# A nanobody against a methyltransferase DNA-binding domain

The target is a bacterial methylated-DNA-[protein]-cysteine S-methyltransferase DNA binding domain-containing protein.

Target sequence: MQPFTRAVIEQIKSIPPGKVMTYGGVAAAAGSPRAARQVVRILHSMSAKYELPWHRVVNAKGEIALHDDESRFLQQSLLEDEGVEIGIGGRIDLAVYGI

Starting nanobody, numbered sequentially along the chain: QVQLVESGGGPVEAGGSLRLSCAASGRIFSEGNVAWFRQAPGKEREFLSVLGWTGRIKSIADSVKGRFTMSRDPAKITVYLQMNGLKPEDTAVYYCAAFIPPISVNYEDESEYPDWGQGTQVTVSS

Computed backbone of the complex, before any changes:
Amino acid sequence: MQPFTRAVIEQIKSIPPGKVMTYGGVAAAAGSPRAARQVVRILHSMSAKYELPWHRVVNAKGEIALHDDESRFLQQSLLEDEGVEIGIGGRIDLAVYGI
Amino acid sequence: QVQLVESGGGPVEAGGSLRLSCAASGRIFSEGNVAWFRQAPGKEREFLSVLGWTGRIKSIADSVKGRFTMSRDPAKITVYLQMNGLKPEDTAVYYCAAFIPPISVNYEDESEYPDWGQGTQVTVSS
Repeated sequence: MQPFTRAVIEQIKSIPPGKVMTYGGVAAAAGSPRAARQVVRILHSMSAKYELPWHRVVNAKGEIALHDDESRFLQQSLLEDEGVEIGIGGRIDLAVYGI
Repeated sequence: QVQLVESGGGPVEAGGSLRLSCAASGRIFSEGNVAWFRQAPGKEREFLSVLGWTGRIKSIADSVKGRFTMSRDPAKITVYLQMNGLKPEDTAVYYCAAFIPPISVNYEDESEYPDWGQGTQVTVSS
């Protein structure tokens, strides 16, 4: 496993319930601030295997940016179950919920 | 731990039917998209169909449309491929494969599926 991939996995595992990080924030914390697209690929390939809280990662605007409607509703439901308030348009207040 | 286990393959006469099962563990069943692929001897792996976690069929290959369908049974934590009107050219190893959110993918592209079963052989005699 490449060091960046391990760092991303560890960073995502550390996000507590009721909090979120951005894709770019995860990339920066893992040592490569411009690698947000790679974080997306790691989440895709590794989330099931490593039981990652993929639902706690959002875009830079605090939005649930999944293309697929079923996936968007699932992420919203999982976050709401953790006490995260989701506003109109799927926007999350990163000042309150972001780390 | 992700685990996908196919079963239900075997010999069948042309015109017959089989139902394949994919026992999907953990988050795959509750959050995942589960697809069936097949690989005939000497051929590339071929996409057949994909089912979302809600039970919606999200795509099906033209080559099997009208003959194959997918479903799920929450009580058995299992995804099915129902194959009807089987032909000798349907002879292949059949694989279930899966991914969970967070990204959209080309459902027909096998490289987008990180999780695979071991496969089950289907043999259609004429």

All structures and outcomes here are computed, so each verdict on binding comes from a model and none from an experiment.

## The binder loops and their footing on the target

Step 1. Should K58R/F99Y be made, recognition of the target is predicted to deteriorate. In the starting design, which is the initial reference, Lys58 of CDR2 forms salt bridges with the target's Asp68 and Glu70, while Phe99 of CDR3 rests against the target's His44. Both edits look conservative, yet the variant has no reliable modelled position on the target. A broader charged group or an added hydroxyl may fit poorly, but the two effects cannot be separated. The reference stands.

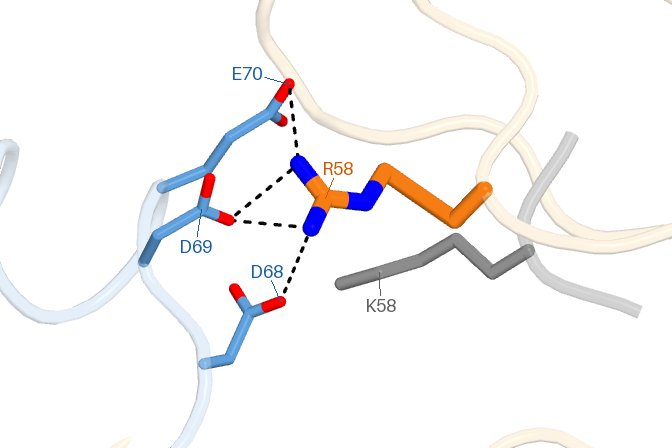
K58R beside the target's Asp68, Asp69 and Glu70, with the old side chain in gray, the new one in orange and target residues in blue. The close-ups each come from a single predicted structure, whose polar contacts are dashed; some don't hold up in repeat predictions, and the text doesn't count them.

Step 2. Variant R27G/R56Y/Y107F brings a large loss of predicted affinity and is dropped. Arg27 of CDR1 lies against the target's Glu51 and hydrogen-bonds to the backbone of Leu52, which glycine has no side chain to do. Arg56 of CDR2 and Tyr107 of CDR3 only graze the target's Glu70 and Asp68, respectively. Removing positive charges and a hydroxyl near acidic residues could be costly, though no dependable complex emerges to show it.

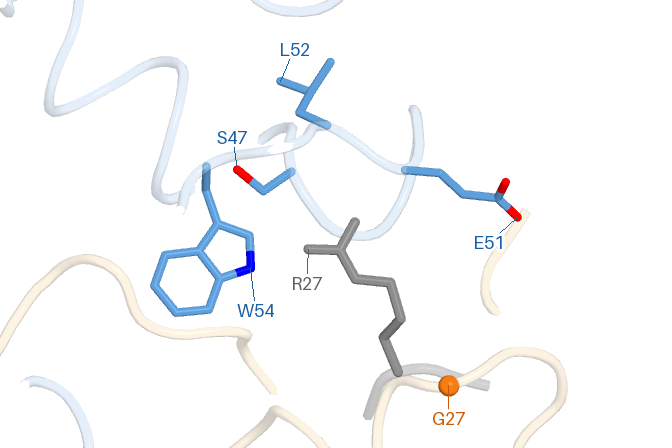
R27G near the target's Ser47, Glu51, Leu52 and Trp54.

Step 3. What E31I/F99Y does to predicted binding is weaken it sharply, so the reference is unchanged. Glu31 of CDR1 hydrogen-bonds to the target's Trp54 and touches Leu74. Isoleucine might suit the leucine but cannot accept a hydrogen bond. As in step 1, a variant with Tyr99 cannot be placed with confidence, so the edit beside the target's His44 is also suspect.

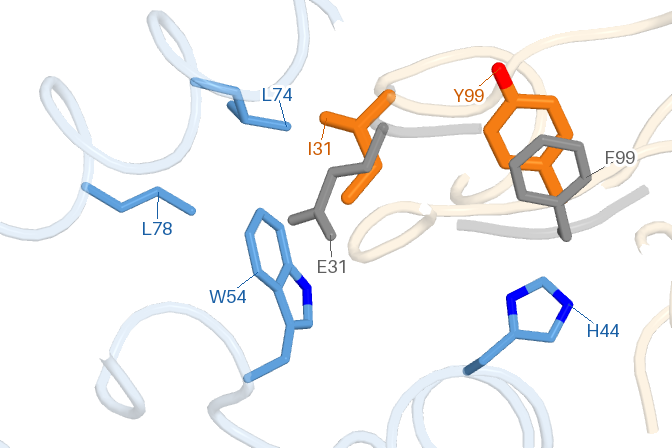
E31I/F99Y with the target's His44, Trp54, Leu74 and Leu78.

Step 4. The P102Y/V105Y variant's affinity is estimated to be close to that of the reference. In CDR3, Pro102 sits against the target's Leu43, Trp54 and Leu66, whereas Tyr102 lies on His44. Val105 has no lasting partner, but Tyr105 reaches the target's His67. Meanwhile the binder's Ile28 replaces its Val2 against the target's Ala48. The new ring contacts may simply offset the hydrophobic packing given up, and the edits are not retained.

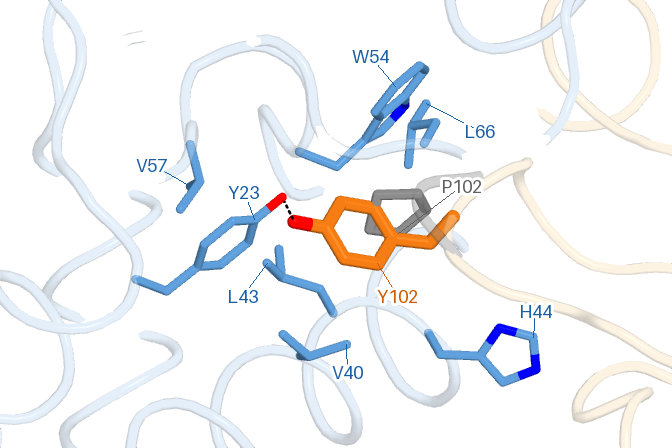
P102Y among target residues including Leu43, His44, Trp54 and Leu66.

Step 5. For the W53K/E112W variant, the interface is predicted to bind far worse, and both edits are discarded. Trp53 of CDR2 covers the target's Leu74, a nonpolar surface ill suited to lysine's charge. Glu112 of CDR3 makes a salt bridge with the target's Arg41 and, through its backbone, a hydrogen bond to His44. Tryptophan removes that charge and could crowd the backbone contact. Without a credible arrangement for the variant, either explanation remains possible.

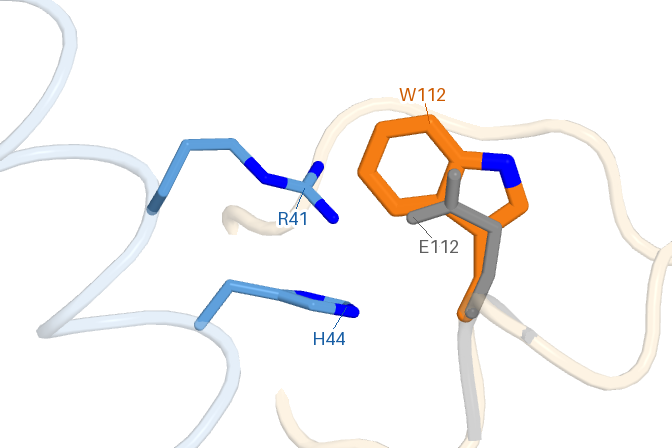
E112W near the target's Arg41 and His44, with the variant laid onto the earlier design's pose.

## CDR3 and its neighbours along the His44 helix

Step 6. Should I100L/E112D be made, recognition is expected to continue essentially unaltered. Leu100 packs against the target's Ser47 and Ala48 just as Ile100 does. The shorter Asp112 gives up the salt bridge to the target's Arg41 but preserves the backbone bond to His44, and the binder's Trp53 picks up the target's Phe73. The salt bridge therefore seems dispensable, at least in this combination. The starting design remains the reference.

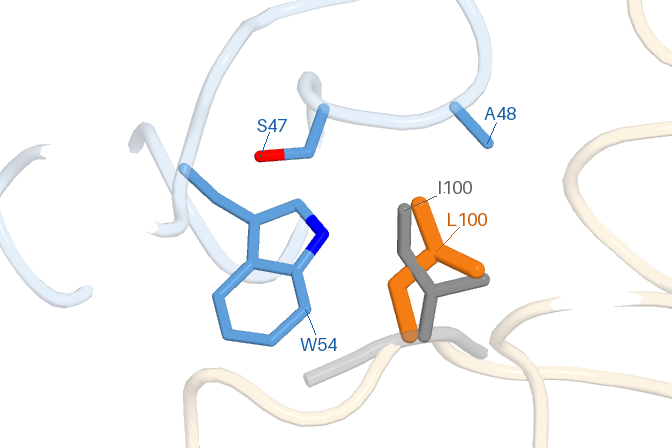
I100L beside the target's Ser47, Ala48 and Trp54.

Step 7. Variant R27H/P102Q yields a gain in predicted affinity and becomes the reference. His27 stays against the target's Glu51, although the bond to the Leu52 backbone disappears. Gln102 leaves the hydrophobic patch that proline occupies and both packs on and hydrogen-bonds to the target's His44, a natural partner for an amide. The binder's Ile28 and Glu31 also gain packing, on the target's Ala48 and Trp54 respectively. The benefit could come from either edit or from this wider settling of CDR1.

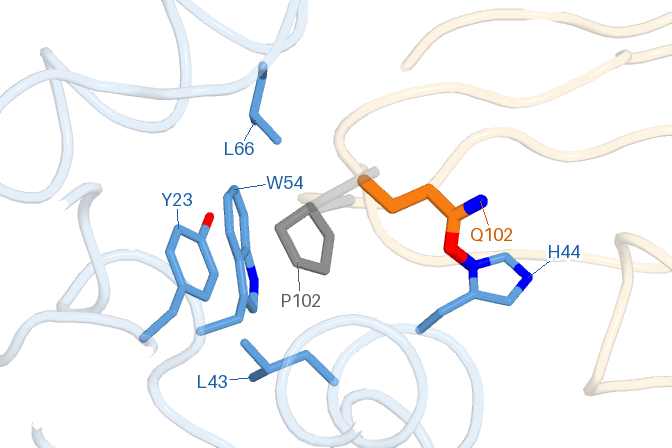
P102Q with the target's Tyr23, Leu43, His44, Trp54 and Leu66.

Step 8. What I100E/Y107R does to modelled binding is weaken it greatly, and neither edit is kept. In the current reference, Ile100 lies against the target's Ser47, Ala48 and Trp54, and Tyr107 hydrogen-bonds to Asp68. Glutamate would put a charge on an uncharged surface, plausibly at a cost in lost hydration. Arginine could in principle pair with Asp68, but the model finds no convincing complex in which to judge it.

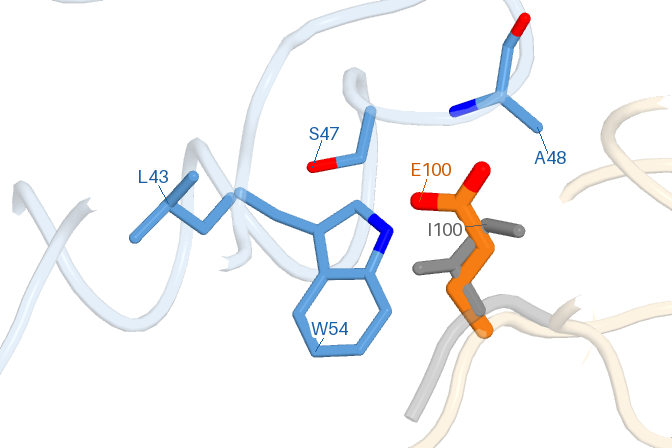
I100E near the target's Leu43, Ser47, Ala48 and Trp54, with the variant laid onto the earlier design's pose.

Step 9. The G52S/P114I variant's affinity is estimated to be much lower than that of the reference, which stays in place. Gly52 of CDR2 has only marginal contact with the target's Glu70, and Pro114 of CDR3 rests on Ser45. These modest contacts do not explain why the variant's placement becomes uncertain. Glycine permits unusual backbone angles and proline restricts them, so altered loop shape is one possibility.

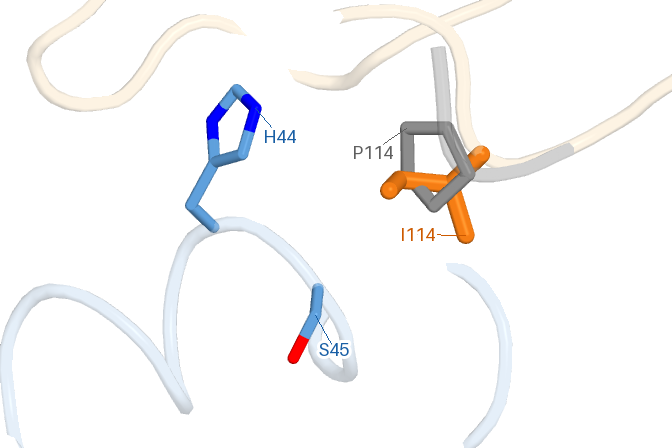
P114I beside the target's His44 and Ser45.

Step 10. For the K58I/Q102F/E112D variant, the interface binds far worse in the prediction, and the edits are set aside. Ile58 merely brushes the target's Glu70, forfeiting lysine's salt bridges to that residue and Asp68. Phe102 packs on the target's Val40 and His44 without glutamine's hydrogen bond, while Asp112 retains the backbone bond to His44. Since Asp112 and an aromatic residue at 102 each appear in earlier neutral variants, the lost charge at 58 is the likeliest cause, though it is not isolated.

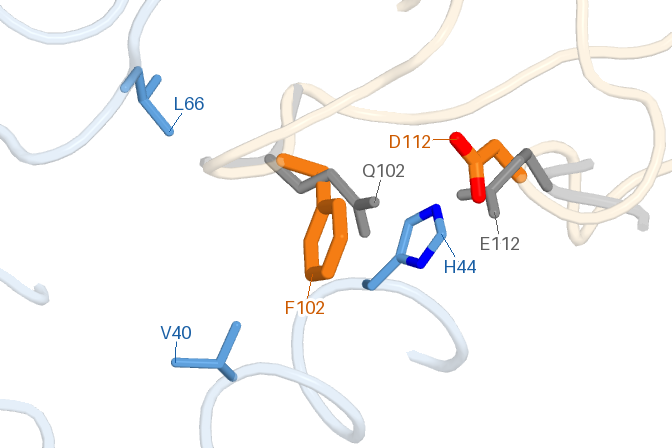
Q102F/E112D with the target's Val40, His44 and Leu66.

Step 11. Should E31D/K58I/Q102F be made, recognition is predicted to deteriorate severely, leaving the reference as it is. Two edits repeat from step 10, again removing the groups that bond to the target's Asp68, Glu70 and His44. Asp31 keeps glutamate's charge but may be too short to reach the target's Trp54 and Leu74. This time no trustworthy binding geometry is found, and the share due to Asp31 is unknown.

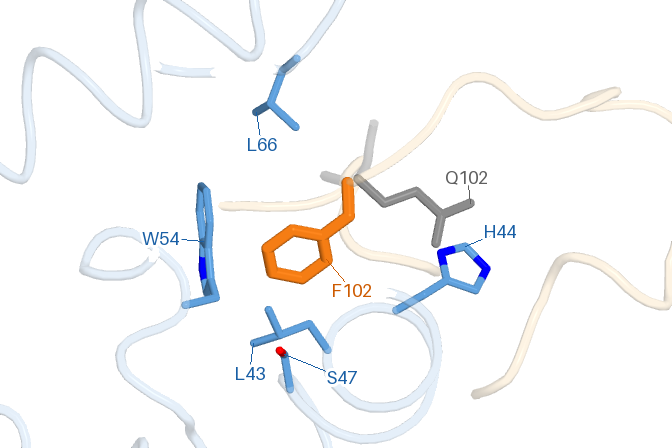
Q102F near the target's Leu43, His44, Ser47, Trp54 and Leu66.

## The Tyr23 pocket and the flanking loops

Step 12. Variant I100L/P101Y gives a predicted affinity gain and is adopted as the reference. Pro101 touches the target's Trp54 and Ser71. Tyr101 instead packs among Tyr23, Leu43, His44, Trp54 and Leu66 and hydrogen-bonds to Tyr23, taking over the patch that the binder's Pro102 covers at the start. A ring tipped with a hydroxyl suits a largely hydrophobic pocket that offers a polar partner.

Leu100 holds the target's Ser47 and Ala48 but not Trp54. The binder's Gln102 gains a bond to the target's Asp68 backbone and Ile103 meets His44, while Val2 and Glu31 lose packing. Because I100L belongs to a neutral pair in step 6, tyrosine probably supplies most of the benefit.

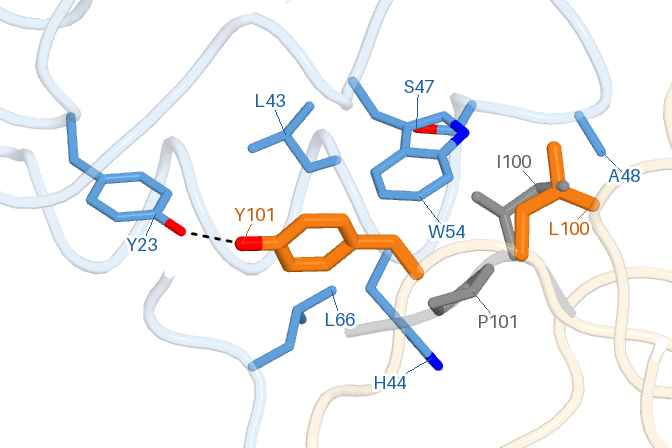
I100L/P101Y among the target's Tyr23, Leu43, His44, Ser47, Ala48, Trp54 and Leu66.

Step 13. What N33L/T54N/Y101Q does to computed binding is weaken it drastically, and the variant is rejected. Glutamine can form hydrogen bonds but lacks the broad ring with which Tyr101 fills the pocket. Thr54 of CDR2 hydrogen-bonds to and packs on the target's Glu70, a fit that asparagine may not reproduce. Leu33 places a nonpolar group in CDR1 where Asn33 skims the target's Glu70 and Ser71. With no secure pose, these remain inferences from the old contacts.

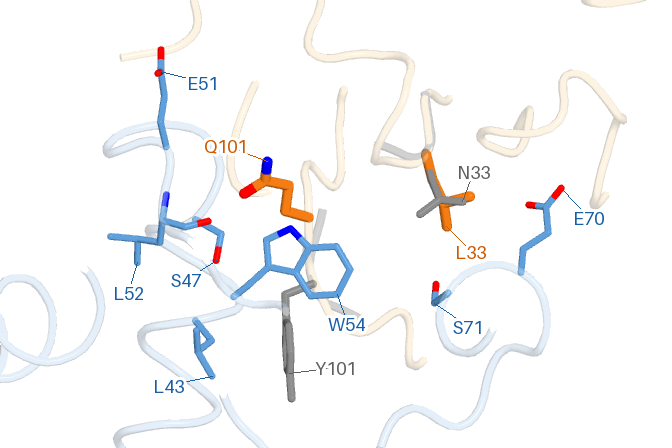
N33L/Y101Q near target residues including Leu43, Trp54, Glu70 and Ser71, with the variant laid onto the earlier design's pose.

Step 14. The H27M/R56K/P114F variant's affinity is estimated to fall far below that of the reference, so it goes no further. His27 now hydrogen-bonds to the backbone of the target's Ser47 and lies against Ala48 and Glu51, and methionine has no comparable donor. Lys56 preserves the charge of Arg56, which only grazes the target's Glu70. Phe114 substitutes a bulky ring for the proline resting on the target's His44 and Ser45. The complex is poorly defined, as in step 9, where Pro114 is also replaced.

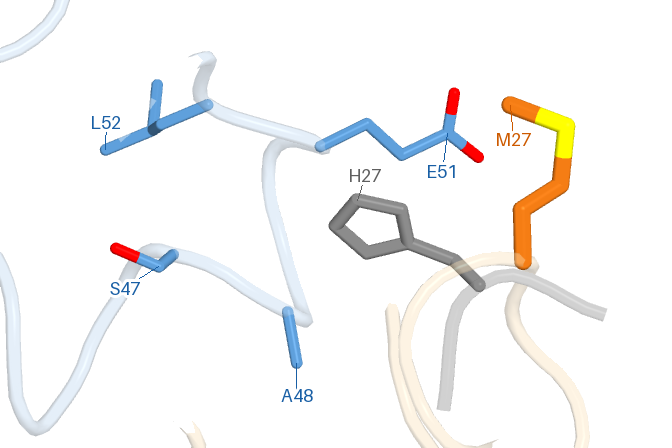
H27M beside the target's Ser47, Ala48, Glu51 and Leu52.

## The acidic stretch and the rim of the interface

Step 15. For the N33H/E112Q/D115L variant, the interface is predicted to bind better, making this the new reference. His33 forms a hydrogen bond to the target's Asp68 that Asn33 does not. Gln112 keeps the backbone bond to the target's His44, and Leu115 of CDR3, like the aspartate before it, scarcely reaches Ala48.

Elsewhere, the binder's Val2 returns to the target's Ala48 and Lys49, and the backbone of Trp53 bonds to Glu70. In exchange, Ile28 leaves the target's Ala48, Gln102 releases the Asp68 backbone and Ile103 leaves His44. The histidine bond is an appealing explanation, but shedding negative charge near an acidic target surface may help too.

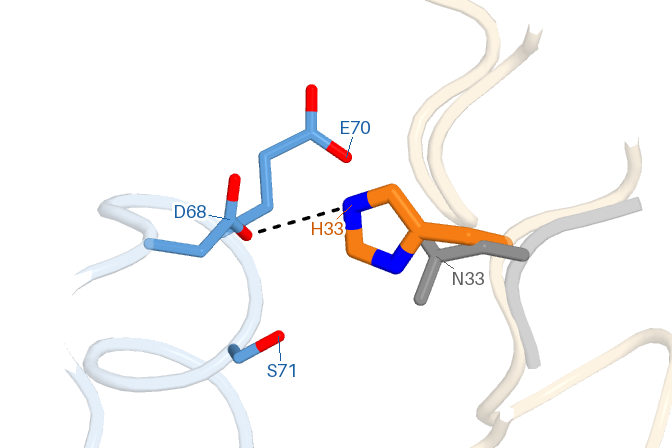
N33H with the target's Asp68, Glu70 and Ser71.

Step 16. Should L100V/Q102M/S111G be made, recognition is expected to stay about the same, and the reference is retained. Val100 still meets the target's Ser47 and Ala48, Met102 packs on His44 without a hydrogen bond, and Gly111 gives up serine's faint touch on His44. The binder's Val2 gains the target's Glu51, while His27 loses its bond to the Ala48 backbone and Pro114 its packing on His44. Position 100 thus appears to accept several aliphatic shapes, and the hydrogen bond from 102 seems optional.

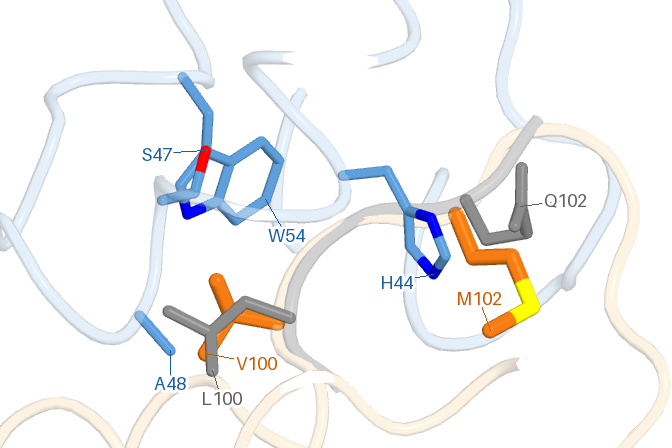
L100V/Q102M beside the target's His44, Ser47, Ala48 and Trp54.

Step 17. Variant T54L/F99L/Y101I shows a large predicted affinity loss and is not carried forward. Ile101 still packs on the target's Leu43, Trp54 and Leu66 and makes a backbone bond to His44, but it loses all contact with Tyr23. Leu54 keeps its packing and backbone bond to the target's Glu70 while lacking threonine's side-chain bond. Neither Phe99 nor Leu99 touches the target consistently here.

The binder's His27 also leaves the target's Ala48 and Gln102 stops bonding to His44, with new packing by His33 and Gln102 on Asp68 evidently too little to compensate. Hydrophobic bulk alone seems a poor substitute for the hydroxyl-bearing residues at 54 and 101.

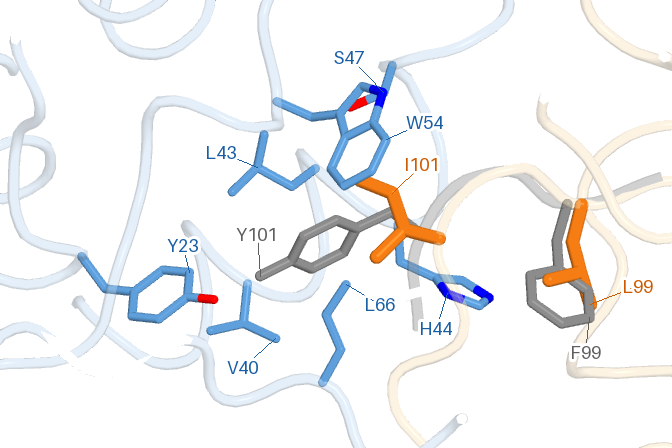
F99L/Y101I among target residues including Tyr23, Leu43, His44, Trp54 and Leu66.

Step 18. What H27L/L115W does to predicted binding is weaken it markedly, so the reference stands. Leu27 touches the target's Glu51 but loses histidine's packing on Ala48 and its bond to that residue's backbone. Trp115 now packs on Ala48 itself. Farther away, the binder's Arg56 loses a salt bridge with the target's Asp69, Ile103 leaves His67 and Pro114 leaves Ser45. Since the His27 bond also disappears in the neutral step 16, these scattered losses suggest a broader shift of the binder, perhaps caused by the large indole.

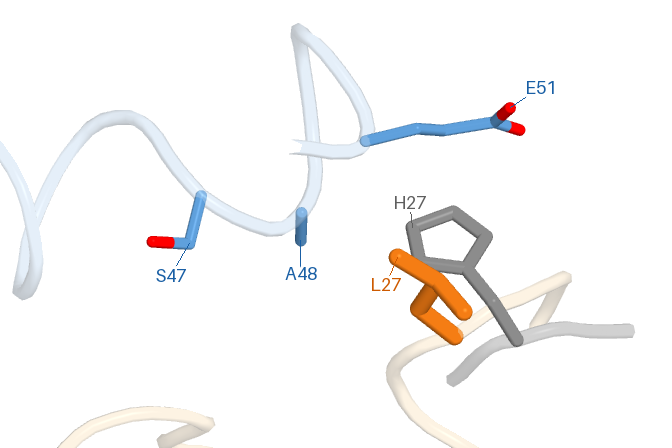
H27L beside the target's Ser47, Ala48 and Glu51.

## What the target asks of a binder

The best design is the reference from step 15, carrying R27H/N33H/I100L/P101Y/P102Q/E112Q/D115L. It is predicted to bind far better than the starting nanobody, with a confidently modelled interface.

Final sequence: QVQLVESGGGPVEAGGSLRLSCAASGHIFSEGHVAWFRQAPGKEREFLSVLGWTGRIKSIADSVKGRFTMSRDPAKITVYLQMNGLKPEDTAVYYCAAFLYQISVNYEDESQYPLWGQGTQVTVSS

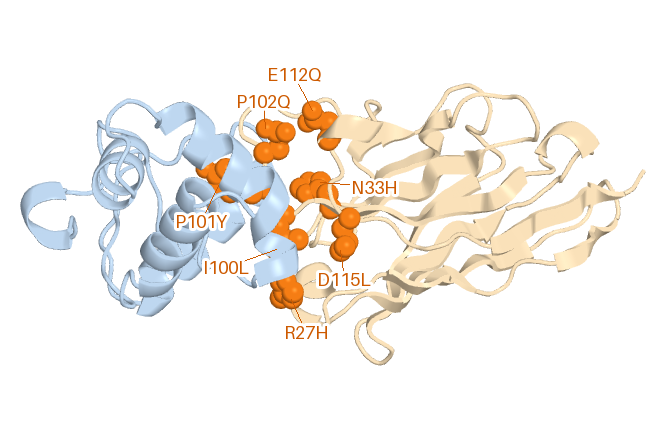
The whole final complex, with the target in pale blue, the binder in pale orange and the side chains that differ from the start as orange spheres.

The predictions favor tyrosine at binder position 101, filling the pocket of the target's Leu43, His44, Trp54 and Leu66 and bonding to Tyr23. Beside it, position 100 suits an aliphatic side chain against the target's Ser47 and Ala48, and 102 suits glutamine or methionine against His44. Position 112 contributes through its backbone and need not be acidic.

Across the target's Asp68, Asp69 and Glu70, the models favor positive charges and hydrogen-bond donors: Lys58, Arg56, His33, Thr54 and Tyr107. Around the rim they retain Trp53 on the target's Phe73 and Leu74, Glu31 on Trp54, His27 on Ala48 and Glu51, and Pro114 on His44 and Ser45.

Predicted binding is poorer in variants that put a charge at 53 or 100, remove the ring at 101, make 27, 54 or 58 nonpolar, or replace Pro114 or Phe99. Every edit is tested in company, so these preferences are firmest as combinations and tentative for any single position.